User: What is the target, and where does the binder sit on it?

Target sequence: MNRPAHTDIDIDIDIDIDLRSLRVVHSITELKAEDAGCIAVSGSHGGLSAARYAVAARPLLSVFNDAGIGKDDAGIAGLALLQLHGLAACTVSHNSACIGDAHSTLNEGVIQHMNNAARALGVAPGQRCVEVVEALRSTKR

Starting binder: GNYIPYNFLSSKKQQKHLIRKGAEQNPDLDEKDINPDDYELIENFYDKEEDTWYFTFESKKTGQKIDGEEPFL

A model of the two together, with the target as the first chain:
């Protein structure tokens, strides 16, 4: 069945498909503007300095390493910053995955902290990062 | 912020990962001879401008040093 629906108006509908794109980056600094709406899995810590790069790139969800939490919750402080910008974010436990290794985050990471935006996406403590990614990518628009 | 978390350096998984990365980058080292359990972290330096950790591990058996870096950002 052929539809003549390929007008300039239809281009805006196709943009929603990018919400399912997966970016696996060892450093969150590798995200670019065209990655907006992606699922970003990184090897970066979840502190303020790393989170600012996710603020700029605006992923649908960003996953960081909690870096052992640290003093004053430094390794998860970025979650609140991202929440202020309406961006979902969570961290995997430093015991579950190696910081600096995004494949470790994705394949071995266990989520222990998330902001309210991530909770609204269904992220919960104890989930494996790969399970969260699969759930978000399997949900069609 | 002013505080950089150090707790990840205490993870045995992280340390074994860093030892392996340093050994792979060092052509004078034979990876077959490296048992991570023989090594201890003896130096680290955090470069705030690069948001990068620099590490040195040293073998308790031989004194062999393995240098490496891990981008923290």
């Amino acid at each position: 069945m052929n539809r003549p629906a390929h007008t300039d108006i239809d281009i805006d509908i196709d943009i929603d498909i990018d919400l399912r794109s997966l970016r696996v980056v060892h450093s969150i600094t590798e995200l670019k503007a065209e990655d907006a709406g992606c699922i970003a899995v990184s090897g970066s810590h979840g502190g303020l300095s790393a989170a600012r790069y996710a603020v700029a790139a605006r992923p649908l969800l960003s996953v960081f390493n909690d870096a052992g939490i640290g003093k004053d919750d430094a390794g998860i402080a970025g979650l609140a910053l991202l929440q202020l910008h309406g961006l979902a974010a969570c961290t995997v436990s430093h015991n579950s995955a190696c910081i600096g290794d995004a494949h470790s985050t994705l394949n071995e990471g266990v989520i222990q902290h998330m902001n309210n935006a991530a909770r609204a996406l269904g992220v919960a403590p104890g989930q494996r990062c790969v399970e969260v990614v699969e759930a978000l990518r399997s949900t069609k628009r | 912020g002013n505080y950089i978390p150090y707790n990840f350096l205490s993870s045995k998984k992280q340390q074994k990962h860093l030892i392996r990365k340093g050994a792979e980058q060092n052509p004078d080292l034979d990876e077959k001879d490296i048992n991570p359990d023989d090594y201890e972290l003896i130096e680290n330096f955090y470069d705030k401008e690069e948001d990068t950790w620099y590490f040195t591990f040293e073998s308790k058996k031989t004194g062999q040093k393995i240098d490496g870096e891990e981008p923290f950002l």

Expert: The target is a bacterial DUF1805 domain-containing protein. The site consists mostly of loops, around target His45, Ala67 to Lys71, and His94 to Ile99, with helices alongside. The 73-residue minibinder meets it with an N-terminal loop, its first helix and its C-terminal tail. All structures and outcomes here are computed predictions, with no binding measurements behind them.

User: How does the candidate F8K/L73G fare, changing the N-terminal loop and the tail?

Expert: It ranks far worse than the start. Binder Phe8 originally rests against target Ala67, His94 and Ile99, and binder Leu73 against target Thr29, Ser49, Ala50 and Tyr53. With lysine and glycine there, the binder cannot be placed reliably. Lost hydrophobic packing is a likely cause, though the two effects cannot be separated. The start remains the template, the design on which substitutions are made.

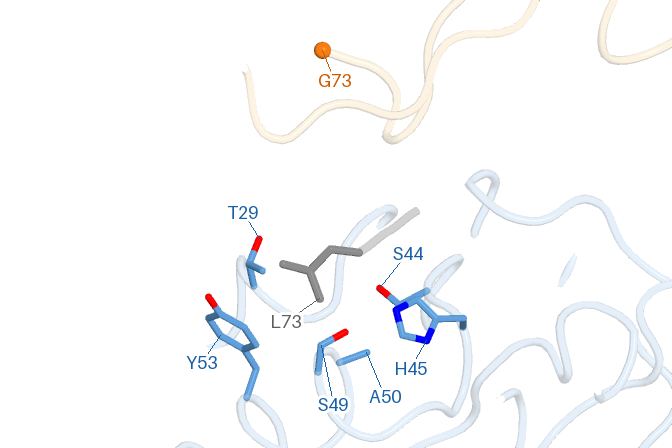
L73G laid onto the earlier pose, with the old side chain gray, the new residue orange, and target residues including Thr29, Ala50 and Tyr53 blue. In every panel, a dashed line is a polar contact in that particular model; some don't hold up in repeat predictions, and the text doesn't count them.

User: What about S10D, in the loop before the first helix?

Expert: The modelled interface improves. Binder Ser10 has no lasting contact with the target, whereas Asp10 hydrogen-bonds to target His94. A carboxylate is a good acceptor for a histidine NH, which plausibly explains the gain. S10D enters the template.

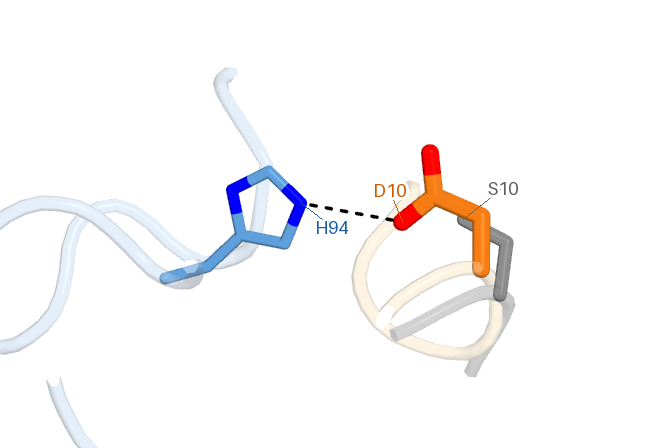
S10D beside target His94.

User: And F8L/F72L, exchanging two loop phenylalanines for leucines?

Expert: This candidate comes out ahead in the prediction and becomes the template. Binder Leu8 still touches target Ala67, His94 and Ile99, but lacks Phe8's backbone hydrogen bond to Ala67. Binder Leu72 stays against target Ile99 and trades packing against target His45 for a bond between their backbones. Binder Ser11 also gains a hydrogen bond to target Asn95, and binder Gln14 engages target His94. Smaller side chains may let the binder settle more snugly, but neither substitution can take the credit alone.

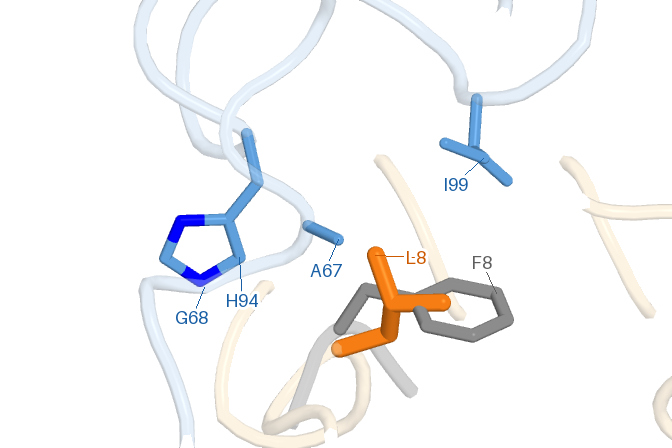
F8L among target Ala67, Gly68, His94 and Ile99.

User: What does P5Y do in the N-terminal loop?

Expert: It is expected to hurt. Binder Pro5 forms a backbone hydrogen bond with target Lys71. Tyr5 instead bonds to target His45 and lies against His45, Ala67 and Ala74, while binder Tyr6 leaves His45 for target Gly70 and Lys71. The new ring seems to displace its neighbour and shift the loop's register, since binder Ile4 now takes over the Lys71 bond.

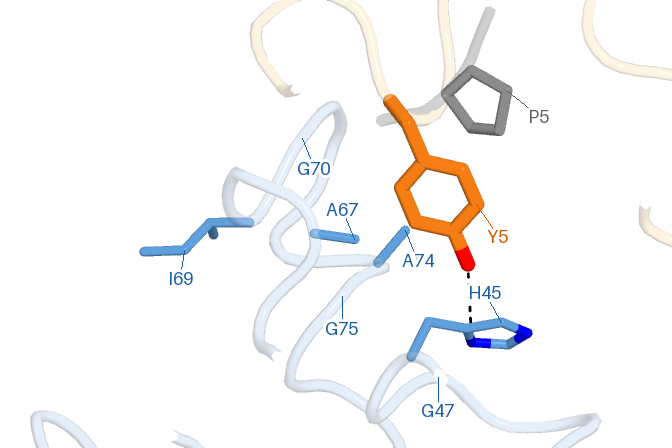
P5Y with target residues including His45, Ala67 and Ala74.

User: How does D10P compare with the template?

Expert: It is far inferior by the score. Binder Asp10's hydrogen bond to target His94 disappears and the binder shifts, with its Pro5 and Tyr6 releasing target Lys71 and His45. Proline has no polar side chain and restricts the backbone, so it may distort the loop as well as remove the bond.

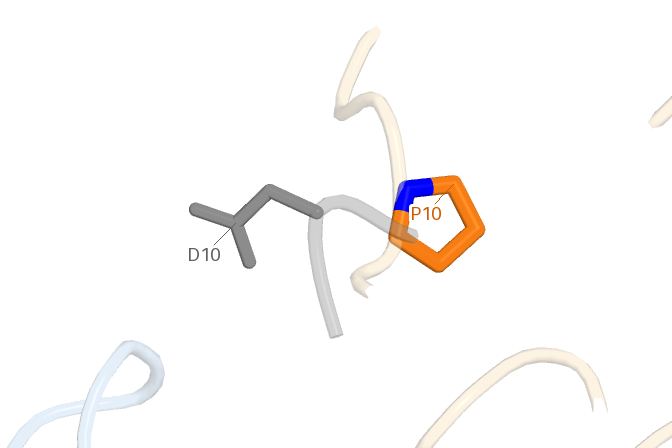
D10P, with the old binder laid onto the new pose and no target residue near enough to draw.

User: What happens with H17V, in the first helix?

Expert: The candidate falls far behind in the prediction. Binder His17 leans on target Cys98 and hydrogen-bonds to the backbone of target Ile99; with valine, no dependable placement emerges. Valine is shorter, cannot make that bond and suits helices less well, any of which could contribute.

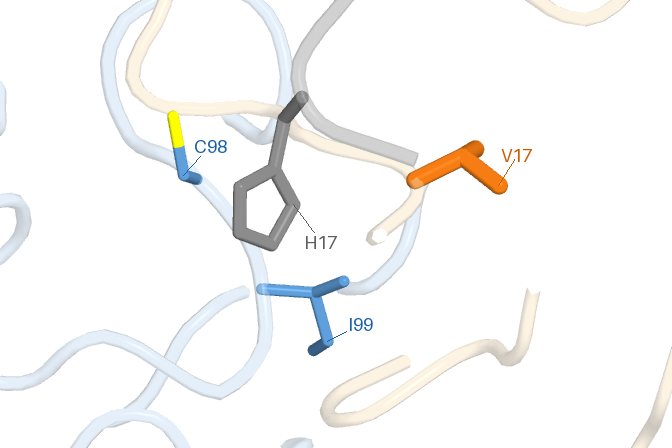
H17V laid onto the earlier pose, near target Cys98 and Ile99.

User: And E70D, in the third strand?

Expert: It ranks far worse. Binder Glu70 lies against target Ile99, which Asp70 only grazes. The charge is unchanged, so the shorter reach may matter, although this small change in contact hardly explains so large a drop.

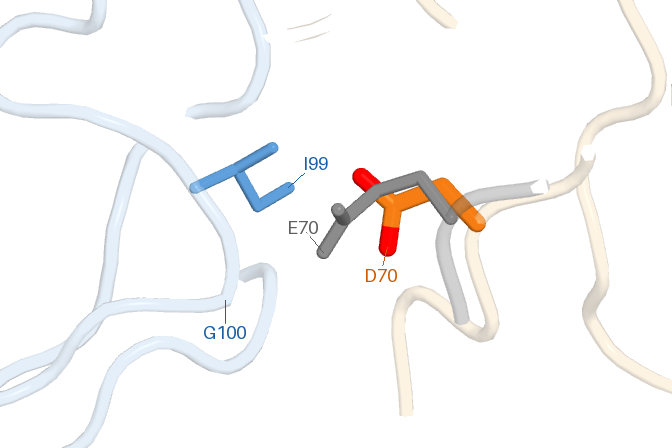
E70D near target Ile99 and Gly100.

User: What is the effect of D51F, in the second strand?

Expert: The modelled interface deteriorates sharply. Binder Asp51 hydrogen-bonds to target His45 and Ser49, while Phe51 merely touches Ser49. These polar partners appear to want an acceptor, which a phenyl ring does not supply.

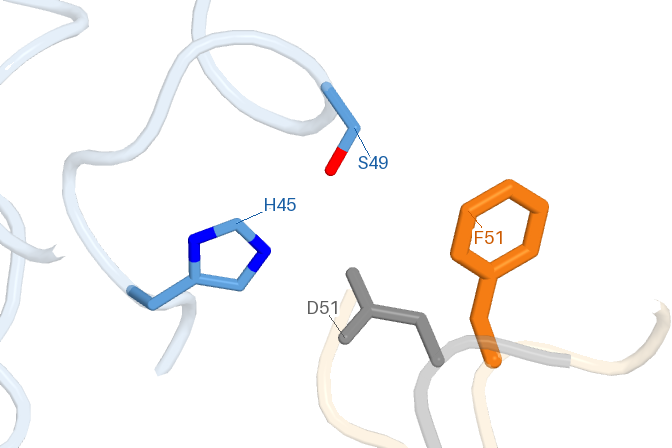
D51F beside target His45 and Ser49.

User: And D51L at the same position?

Expert: That ranks worse than the template. Binder Leu51 loses the bonds to target His45 and Ser49 and finds no stable contact in their place. The missing carboxylate probably costs both candidates, and phenylalanine's bulk may add to its penalty.

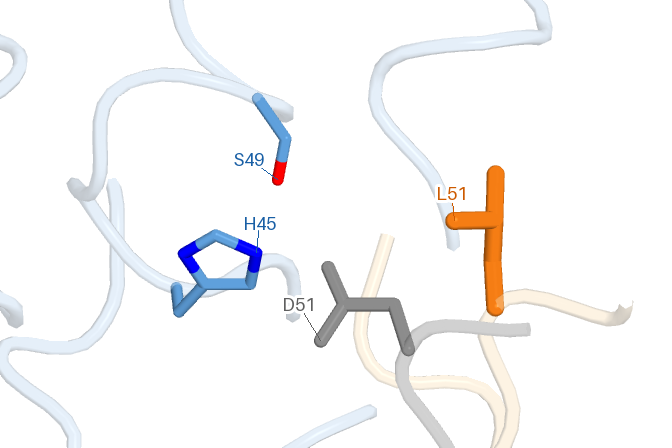
D51L beside target His45 and Ser49.

User: How about W53L, further along that strand?

Expert: It is superior by the score and joins the template. Neither Trp53 nor Leu53 of the binder touches the target consistently. Elsewhere, binder Leu8 gains a backbone hydrogen bond with target Ala67, and binder Glu70 leaves target Ile99. The benefit is presumably indirect, perhaps from an adjustment in the binder's own packing.

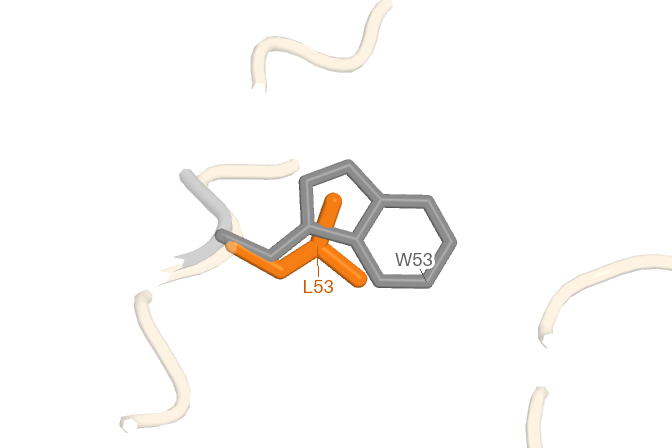
W53L, with no target residue near enough to draw.

User: What does D10H do?

Expert: It comes out behind. Binder His10 does not keep aspartate's bond to target His94. Binder Pro5 and Tyr6 also lose their hold on target Lys71 and His45, although binder Asn7 gains a bond to the backbone of target Gly68. Serine, proline and histidine all trail aspartate here, suggesting that a short carboxylate suits His94.

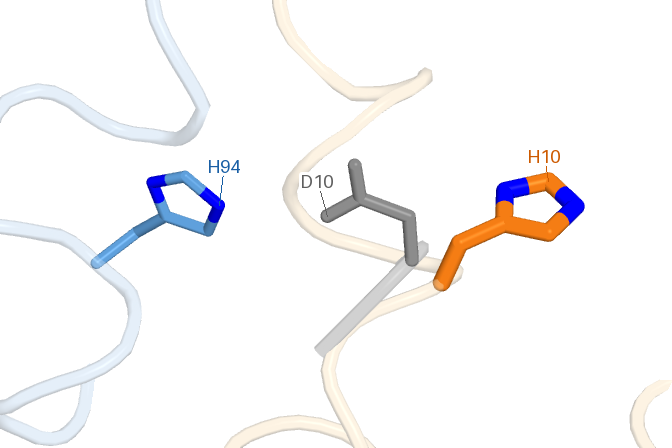
D10H beside target His94.

User: What about D51P/L72V, in the second strand and the tail?

Expert: Together they are expected to hurt badly. Binder Pro51 gives up the bonds to target His45 and Ser49, and binder Leu8 loses its backbone bond with target Ala67. Binder Val72 retains leucine's contacts with target His45 and Ile99 and adds packing against His45. Suspicion falls on the proline, given the other results at position 51 and its poor fit in strands, but this pair does not isolate it.

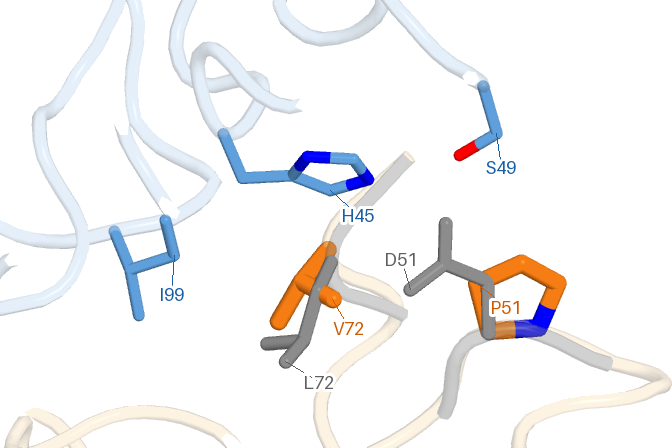
D51P/L72V with target His45, Ser49 and Ile99.

User: How does P5I fare?

Expert: It is inferior by the score. Binder Ile5 lacks proline's backbone bond with target Lys71, and binder Tyr6 comes away from target His45 and Ala67 as binder Ile4 moves against His45. Both substitutions at position 5 dislodge Tyr6, so proline's rigidity may hold that ring in place.

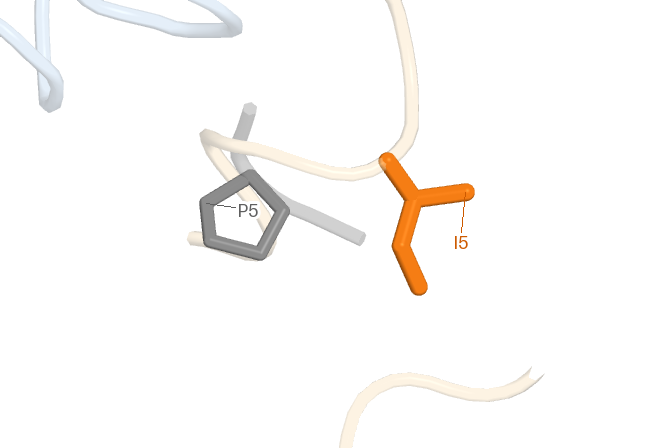
P5I, with the old binder laid onto the new pose and no target residue near enough to draw.

User: And E69Y, in the third strand?

Expert: The ranking is essentially unchanged, and the template keeps Glu69. Neither side chain has a persistent target partner, which may explain the tolerance. Binder Glu70 regains target Ile99, while binder Leu8 loses its backbone bond with target Ala67.

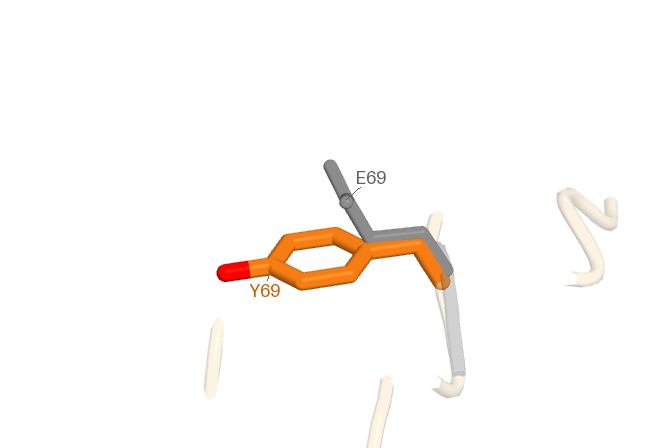
E69Y, with no target residue near enough to draw.

User: What happens with Y6K, in the N-terminal loop?

Expert: The modelled interface deteriorates. Binder Tyr6 hydrogen-bonds to target His45 and nestles among His45, Ala67, Ala74 and Gly75. Lys6 holds none of these, and binder Pro5 and Asn7 lose their backbone bonds with target Lys71 and Ala67. A flexible, charged chain seems a poor match for a patch that accommodates a flat ring.

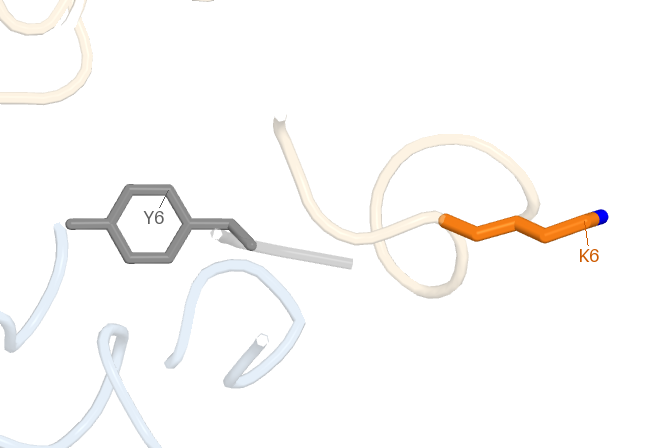
Y6K, with the old binder laid onto the new pose and no target residue near enough to draw.

User: And N7L/L8Y, just beside it?

Expert: This candidate ranks far worse. In the template, binder Asn7 and Leu8 both bond to the backbone of target Ala67, with Asn7 against target Gly68 and Leu8 against Ala67 and Ile99. The candidate has no trustworthy pose, so its contacts are unknown. Losing asparagine might alter the loop's shape, or tyrosine's hydroxyl might be hard to bury.

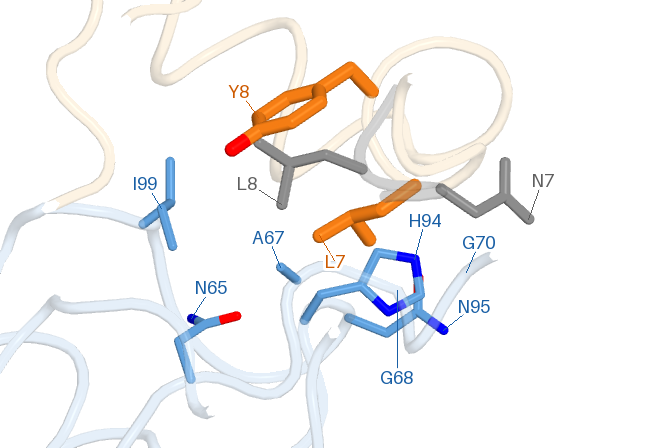
N7L/L8Y laid onto the earlier pose, with target residues including Ala67, Gly68, His94 and Ile99.

User: What does L8F do on its own?

Expert: It comes out about level, so Leu8 stays. Binder Phe8 keeps leucine's contacts with target Ala67 and Ile99 and also reaches target His94, while binder Gln14 stops packing there. Either hydrophobic residue appears acceptable. This hints that F72L drives the gain from F8L/F72L, though the template now also carries W53L.

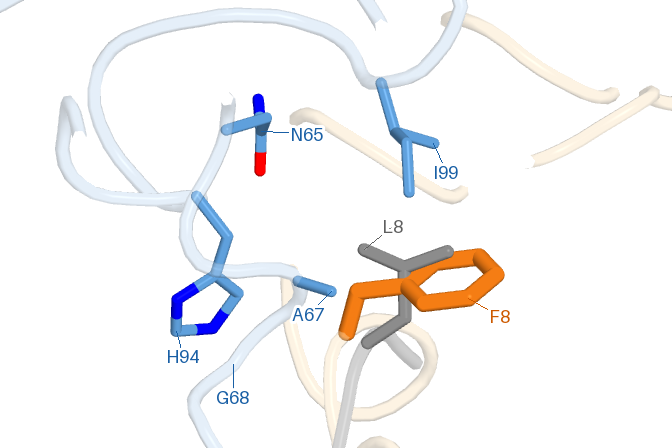
L8F with target residues including Ala67, His94 and Ile99.

User: How does Y6L/N7I compare?

Expert: It lands far behind in the prediction. Binder Leu6 loses tyrosine's contacts, including the bond to target His45. Binder Ile7 still touches target Gly68, adds Gly70 and keeps a backbone bond to His94, but no longer bonds to Ala67. Binder Pro5, Leu8 and Ser11 lose hydrogen bonds too. The whole loop seems to loosen, and the blame cannot be divided between the substitutions.

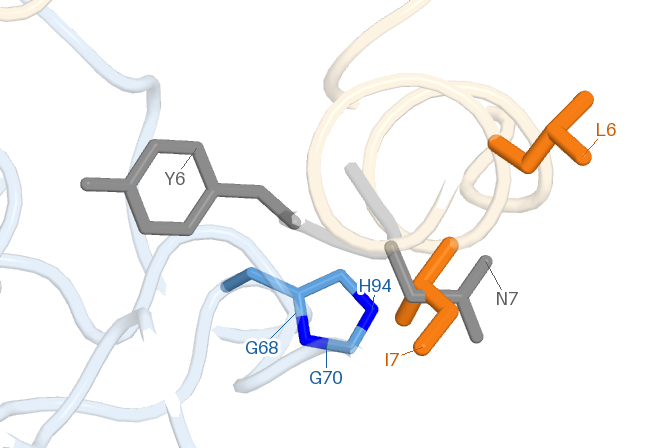
Y6L/N7I, with the old binder laid onto the new pose, near target Gly68, Gly70 and His94.

User: Which design is best overall?

Expert: The template carrying F8L/S10D/W53L/F72L, which ranks far better than the start and has a confidently predicted interface.

Its sequence: GNYIPYNLLDSKKQQKHLIRKGAEQNPDLDEKDINPDDYELIENFYDKEEDTLYFTFESKKTGQKIDGEEPLL

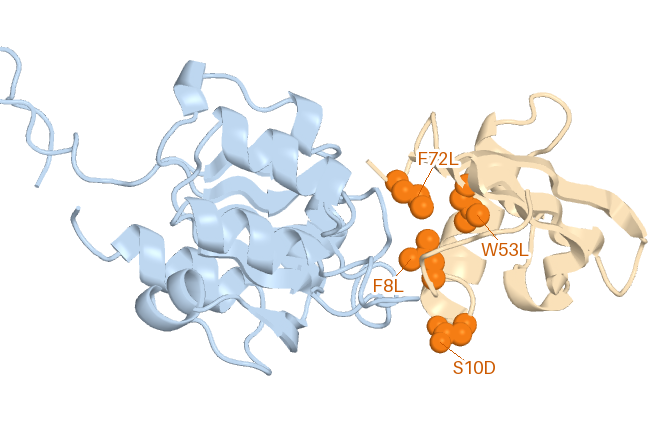
The whole final complex, with the target pale blue, the binder pale orange and the side chains of F8L/S10D/W53L/F72L as orange spheres.

User: What does this target want from a binder?

Expert: The predictions favor an N-terminal loop that pairs with the backbone of target Ala67 and Lys71. In that loop they prefer proline at 5, tyrosine at 6 facing target His45, leucine or phenylalanine at 8 against target Ile99, and aspartate at 10 for target His94. Binder Asn7 belongs to this network, though it is never changed alone.

Polar side chains matter elsewhere too: binder His17 bonds to the backbone of target Ile99, and binder Asp51 to target His45 and Ser49. Binder Gln14 adds bonds to the target backbone and binder Lys13 a salt bridge with target Glu108, though neither is varied. In the tail, binder Leu72 and Leu73 provide hydrophobic cover for target Ile99 and the patch around Tyr53. Leucine is favored over tryptophan at binder position 53, apparently indirectly.

The predictions argue against hydrophobic replacements for binder Asp51, proline or histidine at 10, valine at 17, shortening Glu70, combining a charge at 8 with glycine at 73, and loop substitutions that pull binder Tyr6 away from target His45.